The target is a bacterial cytokinin riboside 5'-monophosphate phosphoribohydrolase.

Target sequence: MDRQFLIDDFKIGEAWRLFRIMGEFVEGIETLHDVGPSVTIFGSARIKPDNPIYKKTETLAALFVKNKFSVITGGGGGVMEAANKGAAKAGGISIGLNIILPFEQKPNPFANIKVDFKYFFIRKFMFIKYAAAYIIMPGGFGTMDELFEAVTLIQTQRIKPFPLILVGSDYWTGLIDWIKDKLLAEKRISPEDLEILQIMDEPDEIVKAVERIIIL

Starting minibinder sequence: GRSEIYKKILKMAKDLLKEMDPDDKELFFELIDEFEKSDDEEEKEALLMMMALIVFKAFLKKYFKGDEEFFEFFDEFIEEMYEIVEEMLR

Modelled complex:
Amino acid sequence: MDRQFLIDDFKIGEAWRLFRIMGEFVEGIETLHDVGPSVTIFGSARIKPDNPIYKKTETLAALFVKNKFSVITGGGGGVMEAANKGAAKAGGISIGLNIILPFEQKPNPFANIKVDFKYFFIRKFMFIKYAAAYIIMPGGFGTMDELFEAVTLIQTQRIKPFPLILVGSDYWTGLIDWIKDKLLAEKRISPEDLEILQIMDEPDEIVKAVERIIIL
Amino acid sequence: GRSEIYKKILKMAKDLLKEMDPDDKELFFELIDEFEKSDDEEEKEALLMMMALIVFKAFLKKYFKGDEEFFEFFDEFIEEMYEIVEEMLR
Repeated sequence: MDRQFLIDDFKIGEAWRLFRIMGEFVEGIETLHDVGPSVTIFGSARIKPDNPIYKKTETLAALFVKNKFSVITGGGGGVMEAANKGAAKAGGISIGLNIILPFEQKPNPFANIKVDFKYFFIRKFMFIKYAAAYIIMPGGFGTMDELFEAVTLIQTQRIKPFPLILVGSDYWTGLIDWIKDKLLAEKRISPEDLEILQIMDEPDEIVKAVERIIIL
Repeated sequence: GRSEIYKKILKMAKDLLKEMDPDDKELFFELIDEFEKSDDEEEKEALLMMMALIVFKAFLKKYFKGDEEFFEFFDEFIEEMYEIVEEMLR
């Protein structure tokens, strides 16, 4: 279906906004349904290729591809670029789910499948629906937003659990300690809720952990 | 134009006929008749929207068959969209 054509012809009133929403779901679902098991990789949008996190992300994405996973990112720079680059160079499916804004991001050049979204929530749906796991590299508030949205959805049983892997114990241990010392200690969450989050460091162990859960 | 969108909806519907519930399929063909008879541009837009919703529901059934959590979410979404289109017809 030509989603862009439908949007252009029906962009009046609020009812036609919902028709455009249907078109983005159709395009996203048709594109992503057949890409096989996928991991979604989030992290800093600002790091450069000489940064150790960039190189680690590139390596990790390549390992996922070599183990028959497709790689999904938000299509931007930094960690997203590194993940798309690693996946593409390993000969795999490298997916960018881009957001279209008038003043904004230039998609990285390494995604070999690209889907463009005007509506943020449809893009977030695709991140969650097609992820066998979330891989969370060090990042800022946007990374935290994606992390805690997934945590909340799993905690409230709105989706089936999947692995949320925080990569880099040096970066993430402070957050986990704070969650334990405040949220768990004050009984704002249960001990089971904390098990949603896993900290790992080594790329080969991360890939094996994701593989084990998918098989089960 | 609307004629091109209508043709695309019919083409997509043809590929999804086996996915449509019997009641939805019957309604879809009634909407085709109403669309082709109508001289009212606002009515034609609402009819086209209803046809698109039926096709979208069939599309979702094709891709989410056996995924009850996501199918139930989209059933509620589609029901809300029907309500909006019905308000357009008032």

All structures and effects described here are computational predictions, and none has been measured in the laboratory.

The first variant changes the binder's leucine 53 to serine, tyrosine 63 to glutamine and methionine 88 to arginine, and is predicted to impair binding. Ser53 only grazes target Met22, where leucine rested firmly. Gln63 keeps target Ile29 but loses Glu30 and His33, while Arg88 leaves target Ala15 and the binder shifts. Replacing so much nonpolar surface with polar groups probably contributes, and the starting sequence remains the working design.

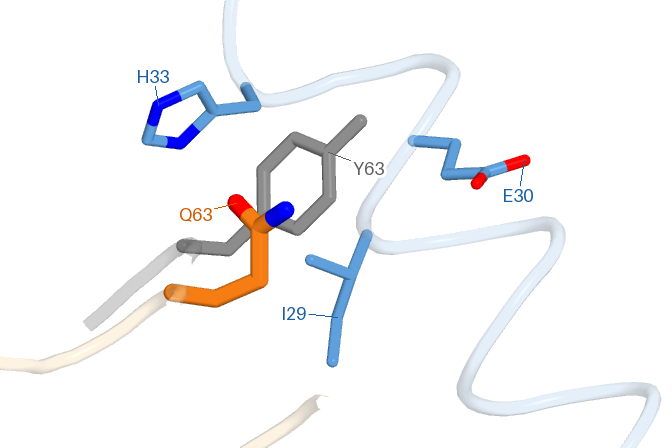
Tyrosine 63 to glutamine near target Ile29, Glu30 and His33, with the old side chain gray, the new one orange and target residues blue. In every panel, a dashed line is a polar contact in that particular model; only those that persist from model to model count as bonds in the text.

Changing glutamate 69 to glutamine, in the binder's fourth helix, leaves predicted binding about the same. Glutamate lies against target Lys160, whereas glutamine touches Ile159 and hydrogen bonds to the Lys160 backbone. The negative charge seems dispensable, but the new bond brings no evident gain, and the edit is not kept.

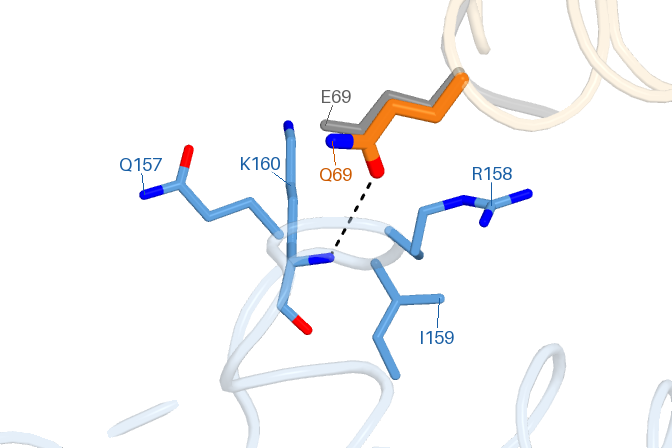
Glutamate 69 to glutamine, beside target Gln157, Arg158, Ile159 and Lys160.

Glutamate 69 to aspartate, together with methionine 81 to phenylalanine, is also predicted to make little difference. The shorter Asp69 has no lasting contact with the target, and Phe81 keeps target Leu18 while giving up Met22. These losses appear tolerable, but neither edit is adopted.

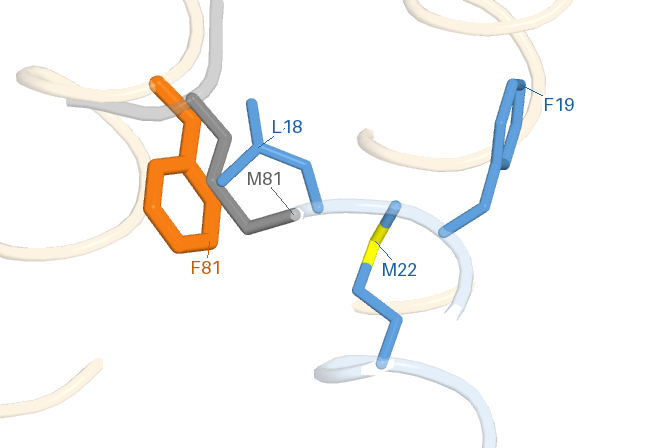
Methionine 81 to phenylalanine, with target Leu18, Phe19 and Met22.

Methionine 49 to leucine, in the third helix, is predicted to improve binding. Both side chains meet target Ala15 and Phe19, but leucine reaches Leu18 in place of Met22. Elsewhere, binder Ile5 gains target Phe19 and binder Glu45 loses target Trp16. Branched and less flexible than methionine, leucine may fit this nonpolar patch with less cost in motion. Leu49 enters the working design.

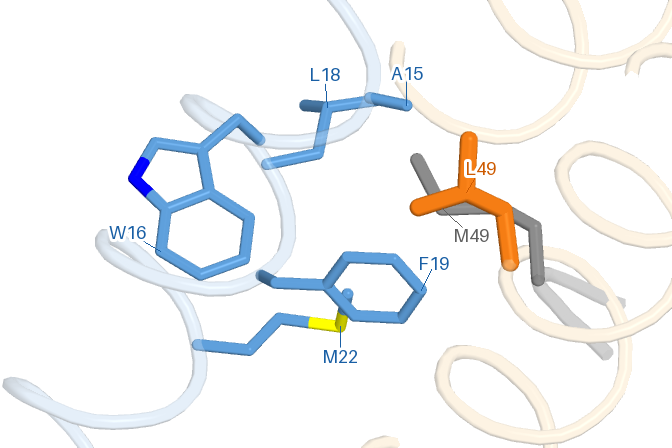
Methionine 49 to leucine among target Ala15, Trp16, Leu18, Phe19 and Met22.

Combining phenylalanine 64 to tyrosine with methionine 88 to aspartate is predicted to impair binding severely. Tyr64, in a binder loop, retains target Ile29 and Lys129 and adds a hydrogen bond to Tyr130. However, the binder moves, and both Asp88 and Leu49 are left out of contact with target Ala15. A charge near that nonpolar patch could be responsible, as could the added hydroxyl. Both edits are dropped.

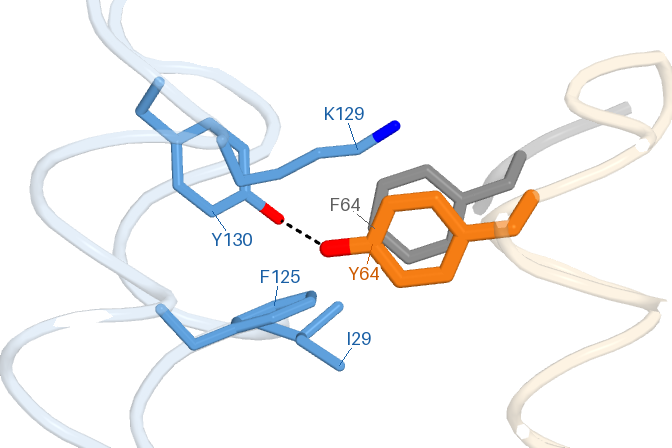
Phenylalanine 64 to tyrosine, with target Ile29, Phe125, Lys129 and Tyr130.

A large predicted impairment of binding follows from leucine 60 to arginine with glutamate 87 to arginine, and the variant is discarded. It cannot be placed reliably on the target. Binder Leu60 only brushes target Ile29 and Glu87 has no regular partner, so the old contacts explain little. One possibility is that Leu60 supports the binder's own core, where a charge would be costly.

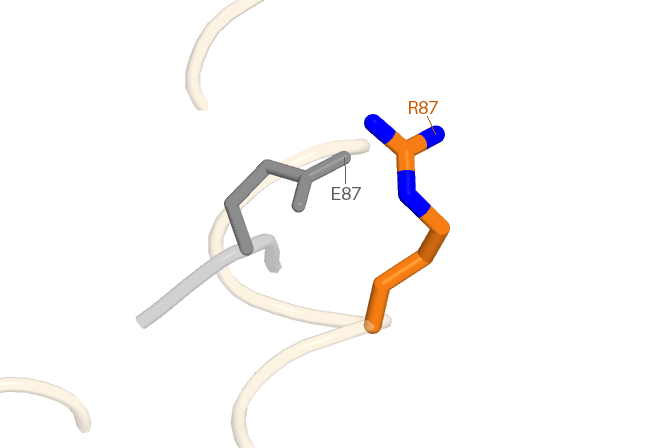
Glutamate 87 to arginine, with the variant overlaid on the earlier design's pose and no target residue near enough to draw.

Phenylalanine 56 to tyrosine is predicted to impair binding greatly. From the third helix, phenylalanine sits against target Met22, Phe25 and Val26; with tyrosine, no trustworthy arrangement of the complex emerges. The only addition is a hydroxyl, which probably finds neither room nor a hydrogen-bonding partner among these nonpolar side chains. Phe56 stays.

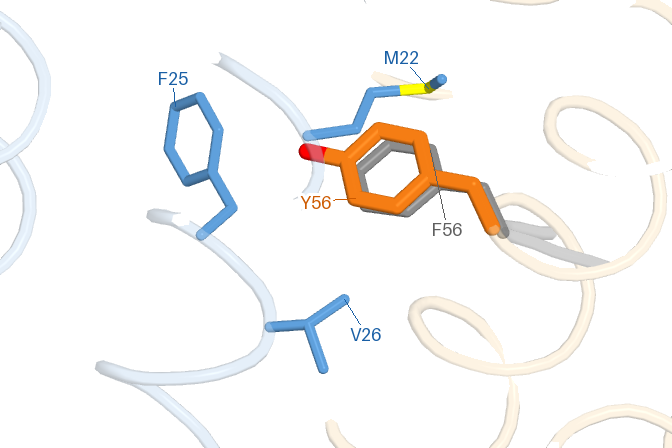
Phenylalanine 56 to tyrosine, facing target Met22, Phe25 and Val26.

With phenylalanine 70 to glutamine, predicted binding is essentially unchanged. Glutamine lies against target Phe125 just as the ring does, perhaps using the nonpolar stem of its side chain. This fourth-helix position evidently need not be aromatic, although the working design keeps Phe70.

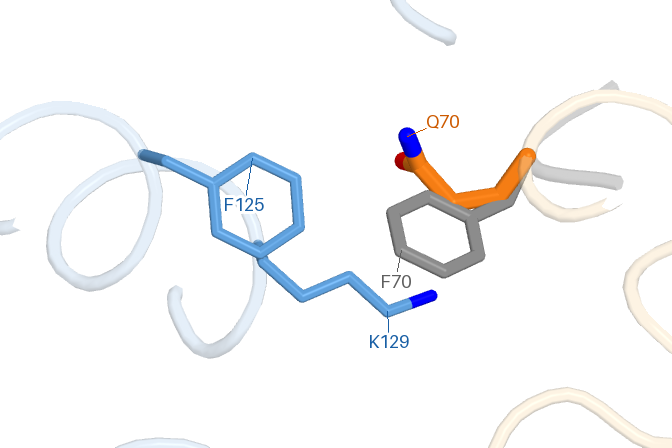
Phenylalanine 70 to glutamine, near target Phe125 and Lys129.

The variant carrying leucine 49 to threonine and leucine 89 to methionine is predicted to impair binding. Thr49 holds on to target Phe19 but loses Ala15 and Leu18, while position 89 makes no sustained target contact in either form. The likelier cause is therefore the short, polar threonine, which covers less of the patch than leucine or methionine. Neither edit is retained.

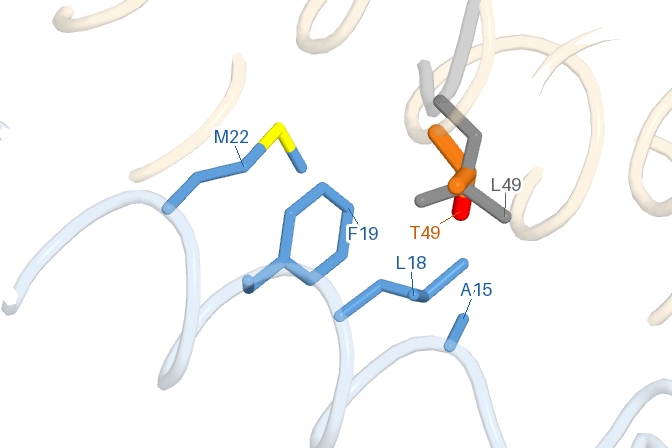
Leucine 49 to threonine, with target Ala15, Leu18, Phe19 and Met22.

Phenylalanine 59 to methionine, methionine 88 to leucine and arginine 90 to glutamine together are predicted to impair binding sharply. Met59 keeps target Val26 and Ile29 but loses Glu30. Leu88 moves from target Ala15 to Lys11, and position 90 remains away from the interface. Binder Glu42 and Glu45 pick up target Ile12 and Trp16, respectively, as Glu45 leaves Ala15. Loss of the broad ring at 59 may matter, but it is not isolated here. The working design stands.

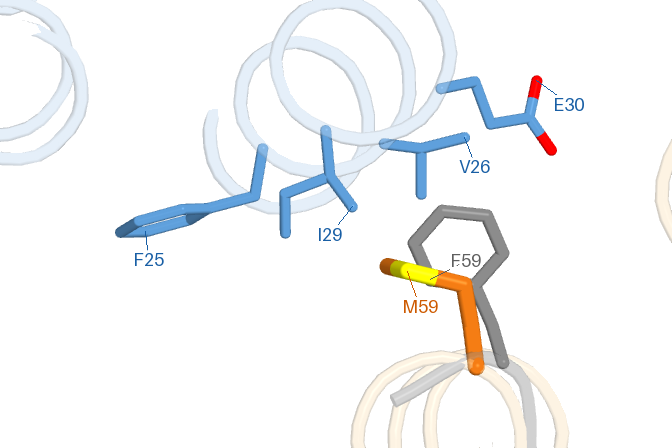
Phenylalanine 59 to methionine, beside target Phe25, Val26, Ile29 and Glu30.

Pairing phenylalanine 64 to leucine with isoleucine 84 to lysine is predicted to improve binding. Leu64 preserves the contacts with target Ile29 and Lys129, so a ring seems unnecessary there. Ile84 only skims target Glu14 and Leu18, whereas Lys84 lies against Phe10, possibly through its long hydrocarbon stem. Binder Asp67, Glu69 and Phe77 also gain target Lys129, Ile159 and Ile21, respectively, although binder Tyr63 loses Glu30. The benefit cannot be assigned to either edit, and both are carried forward.

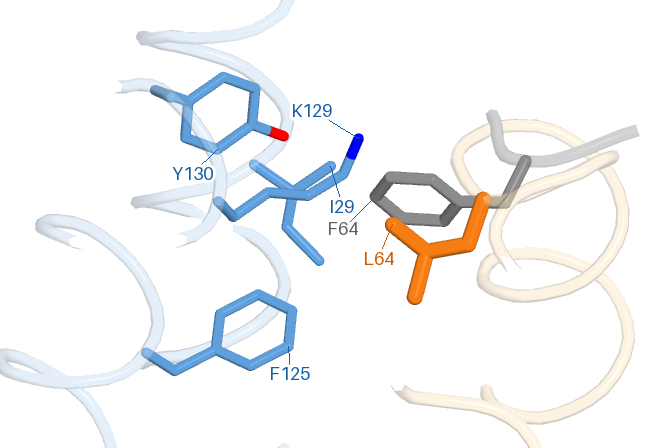
Phenylalanine 64 to leucine, with target Ile29, Phe125, Lys129 and Tyr130.

Isoleucine 5 to leucine, in the first helix, has little predicted effect on binding. Either isomer touches target Trp16 and Phe19, as suits their similar size and nonpolar character. A new hydrogen bond from binder Glu45 to target Trp16 brings no clear advantage, and Ile5 remains.

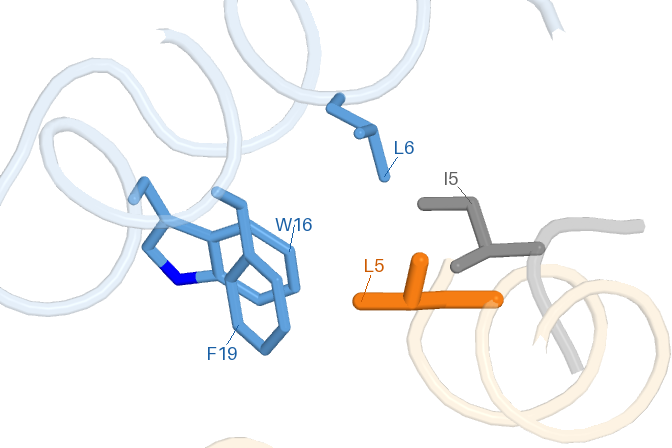
Isoleucine 5 to leucine, near target Leu6, Trp16 and Phe19.

Shortening phenylalanine 59 to valine is predicted to impair binding substantially. The ring spans target Val26, Ile29 and Glu30, but valine reaches only Val26, and binder Tyr63 regaining Glu30 does not compensate. Valine is also less favorable in a helix. Together with the earlier Met59 variant, this suggests that the site needs a broad side chain as well as a nonpolar one. Phe59 is kept.

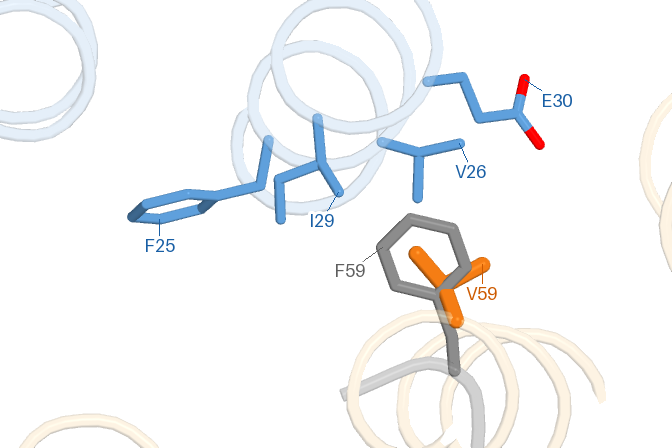
Phenylalanine 59 to valine, with target Phe25, Val26, Ile29 and Glu30.

Predicted binding hardly responds to changing lysine 65 to glutamate. Neither side chain at this loop position engages the target consistently, which probably explains why reversing the charge matters so little. The edit is set aside.

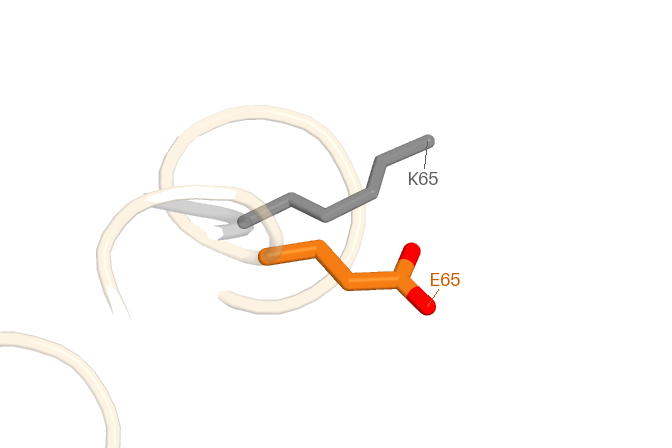
Lysine 65 to glutamate, with no target residue close enough to show.

Glutamate 69 to tyrosine is predicted to leave binding much as it is. In the current working design, glutamate touches target Ile159 and hydrogen bonds to the Lys160 backbone. Tyrosine gives up that bond and spreads along target Arg158, Ile159 and Lys160. The exchange appears roughly even, so Glu69 stays.

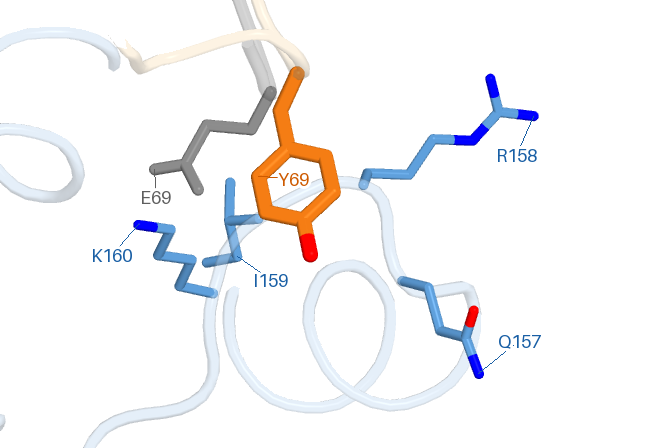
Glutamate 69 to tyrosine, alongside target Gln157, Arg158, Ile159 and Lys160.

When glutamate 69 to tyrosine is joined by phenylalanine 74 to leucine and methionine 88 to alanine, the variant is predicted to improve binding. Tyr69 now meets target Met1, Leu153, Arg158 and Ile159, and Leu74 maintains contact with target Phe25 and Phe125. Ala88 touches target Ile12, where methionine had by now no stable partner, and binder Phe70 gains target Ile128. Since Tyr69 alone is neutral, the gain probably depends on one or both smaller side chains, which may let the fourth helix settle more closely. All three edits join the working design.

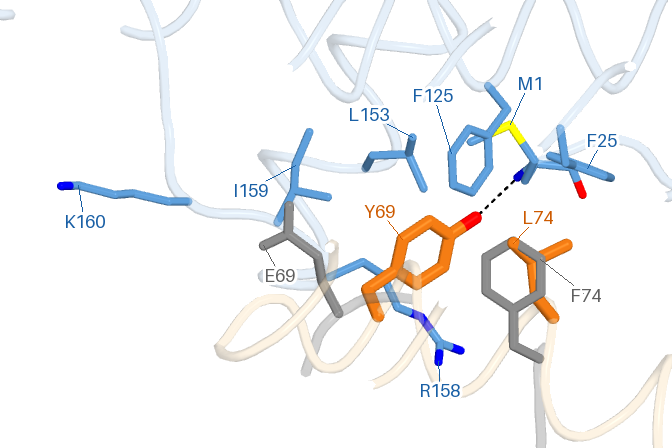
Glutamate 69 to tyrosine and phenylalanine 74 to leucine, with target Met1, Phe25, Phe125, Leu153, Arg158, Ile159 and Lys160.

Enlarging phenylalanine 77 to tryptophan is predicted to improve binding further. The new side chain keeps target Leu18 and Ile21 and exchanges Phe5 for Met22, while binder Lys84 loses target Phe10. The larger indole probably covers this nonpolar face of the target helix more fully. Trp77 is adopted.

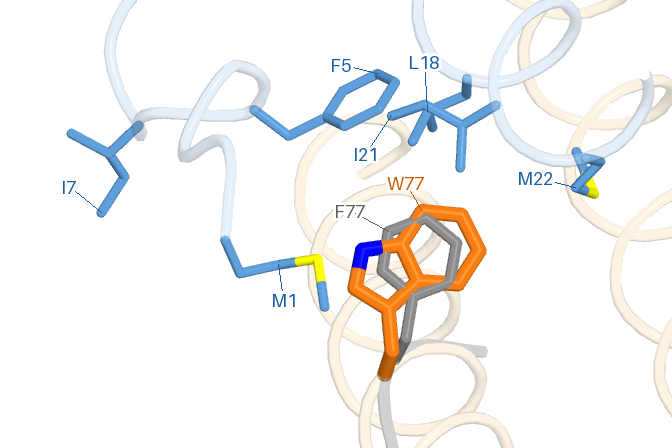
Phenylalanine 77 to tryptophan, with target Met1, Phe5, Ile7, Leu18, Ile21 and Met22.

Methionine 12 to alanine, leucine 48 to isoleucine and leucine 60 to asparagine are together predicted to impair binding markedly. The binder changes position: residue 12 trades target Val26 for Phe19, residue 48 leaves Phe19 and only grazes Ala15, and residue 60 loses its faint contact with Ile29. Binder Leu49 also loses target Leu18 and Phe19, and new first-helix contacts with target Ala15 and Trp16 do not make up for it. Removing nonpolar bulk may disturb how the binder's helices fit together, though no single edit can be blamed. The variant is rejected.

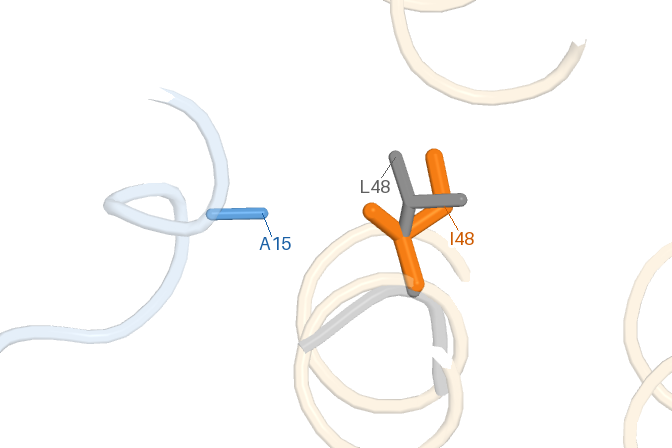
Leucine 48 to isoleucine near target Ala15, with the old binder overlaid on the new pose.

The best design overall is thus the one that introduces Trp77, and it also carries Leu49, Leu64, Tyr69, Leu74, Lys84 and Ala88. It is predicted to bind far better than the starting design, with a confidently modelled interface.

Final sequence: GRSEIYKKILKMAKDLLKEMDPDDKELFFELIDEFEKSDDEEEKEALLLMMALIVFKAFLKKYLKGDEYFFEFLDEWIEEMYEKVEEALR

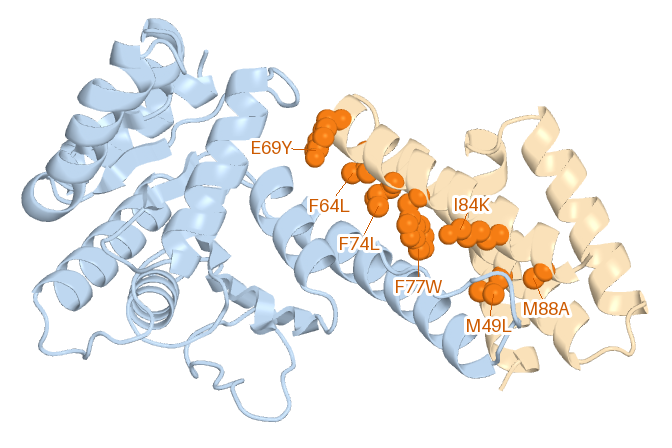
The whole final complex, with the target pale blue, the binder pale orange and side chains that differ from the start shown as orange spheres.

For this target, the predictions favor close nonpolar coverage of the helical face running from Ala15 through Leu18, Phe19, Ile21, Met22, Phe25 and Val26 to Ile29. The binder's third helix carries much of this, with leucine at 49, an unmodified phenylalanine ring at 56 and another broad phenylalanine at 59, supported by Leu53 and Tyr63. From the fourth helix, tryptophan at 77 is favored against target Leu18, Ile21 and Met22.

Around target Phe125, Lys129 and the Arg158–Ile159 loop, the models allow more choice. Binder Asp67 forms a salt bridge with target Lys129, position 69 accepts acidic, neutral polar and aromatic residues, and position 70 tolerates glutamine. Leucine at 64 and 74, lysine at 84 and alanine at 88 are favored only as parts of combinations.

The predictions argue against a hydroxyl on the ring at binder position 56, smaller side chains at 59 and, less certainly, a short polar residue at 49 or polar replacements for Leu60. An added hydrogen bond is not enough to raise predicted affinity; the fit of the nonpolar side chains appears to matter more.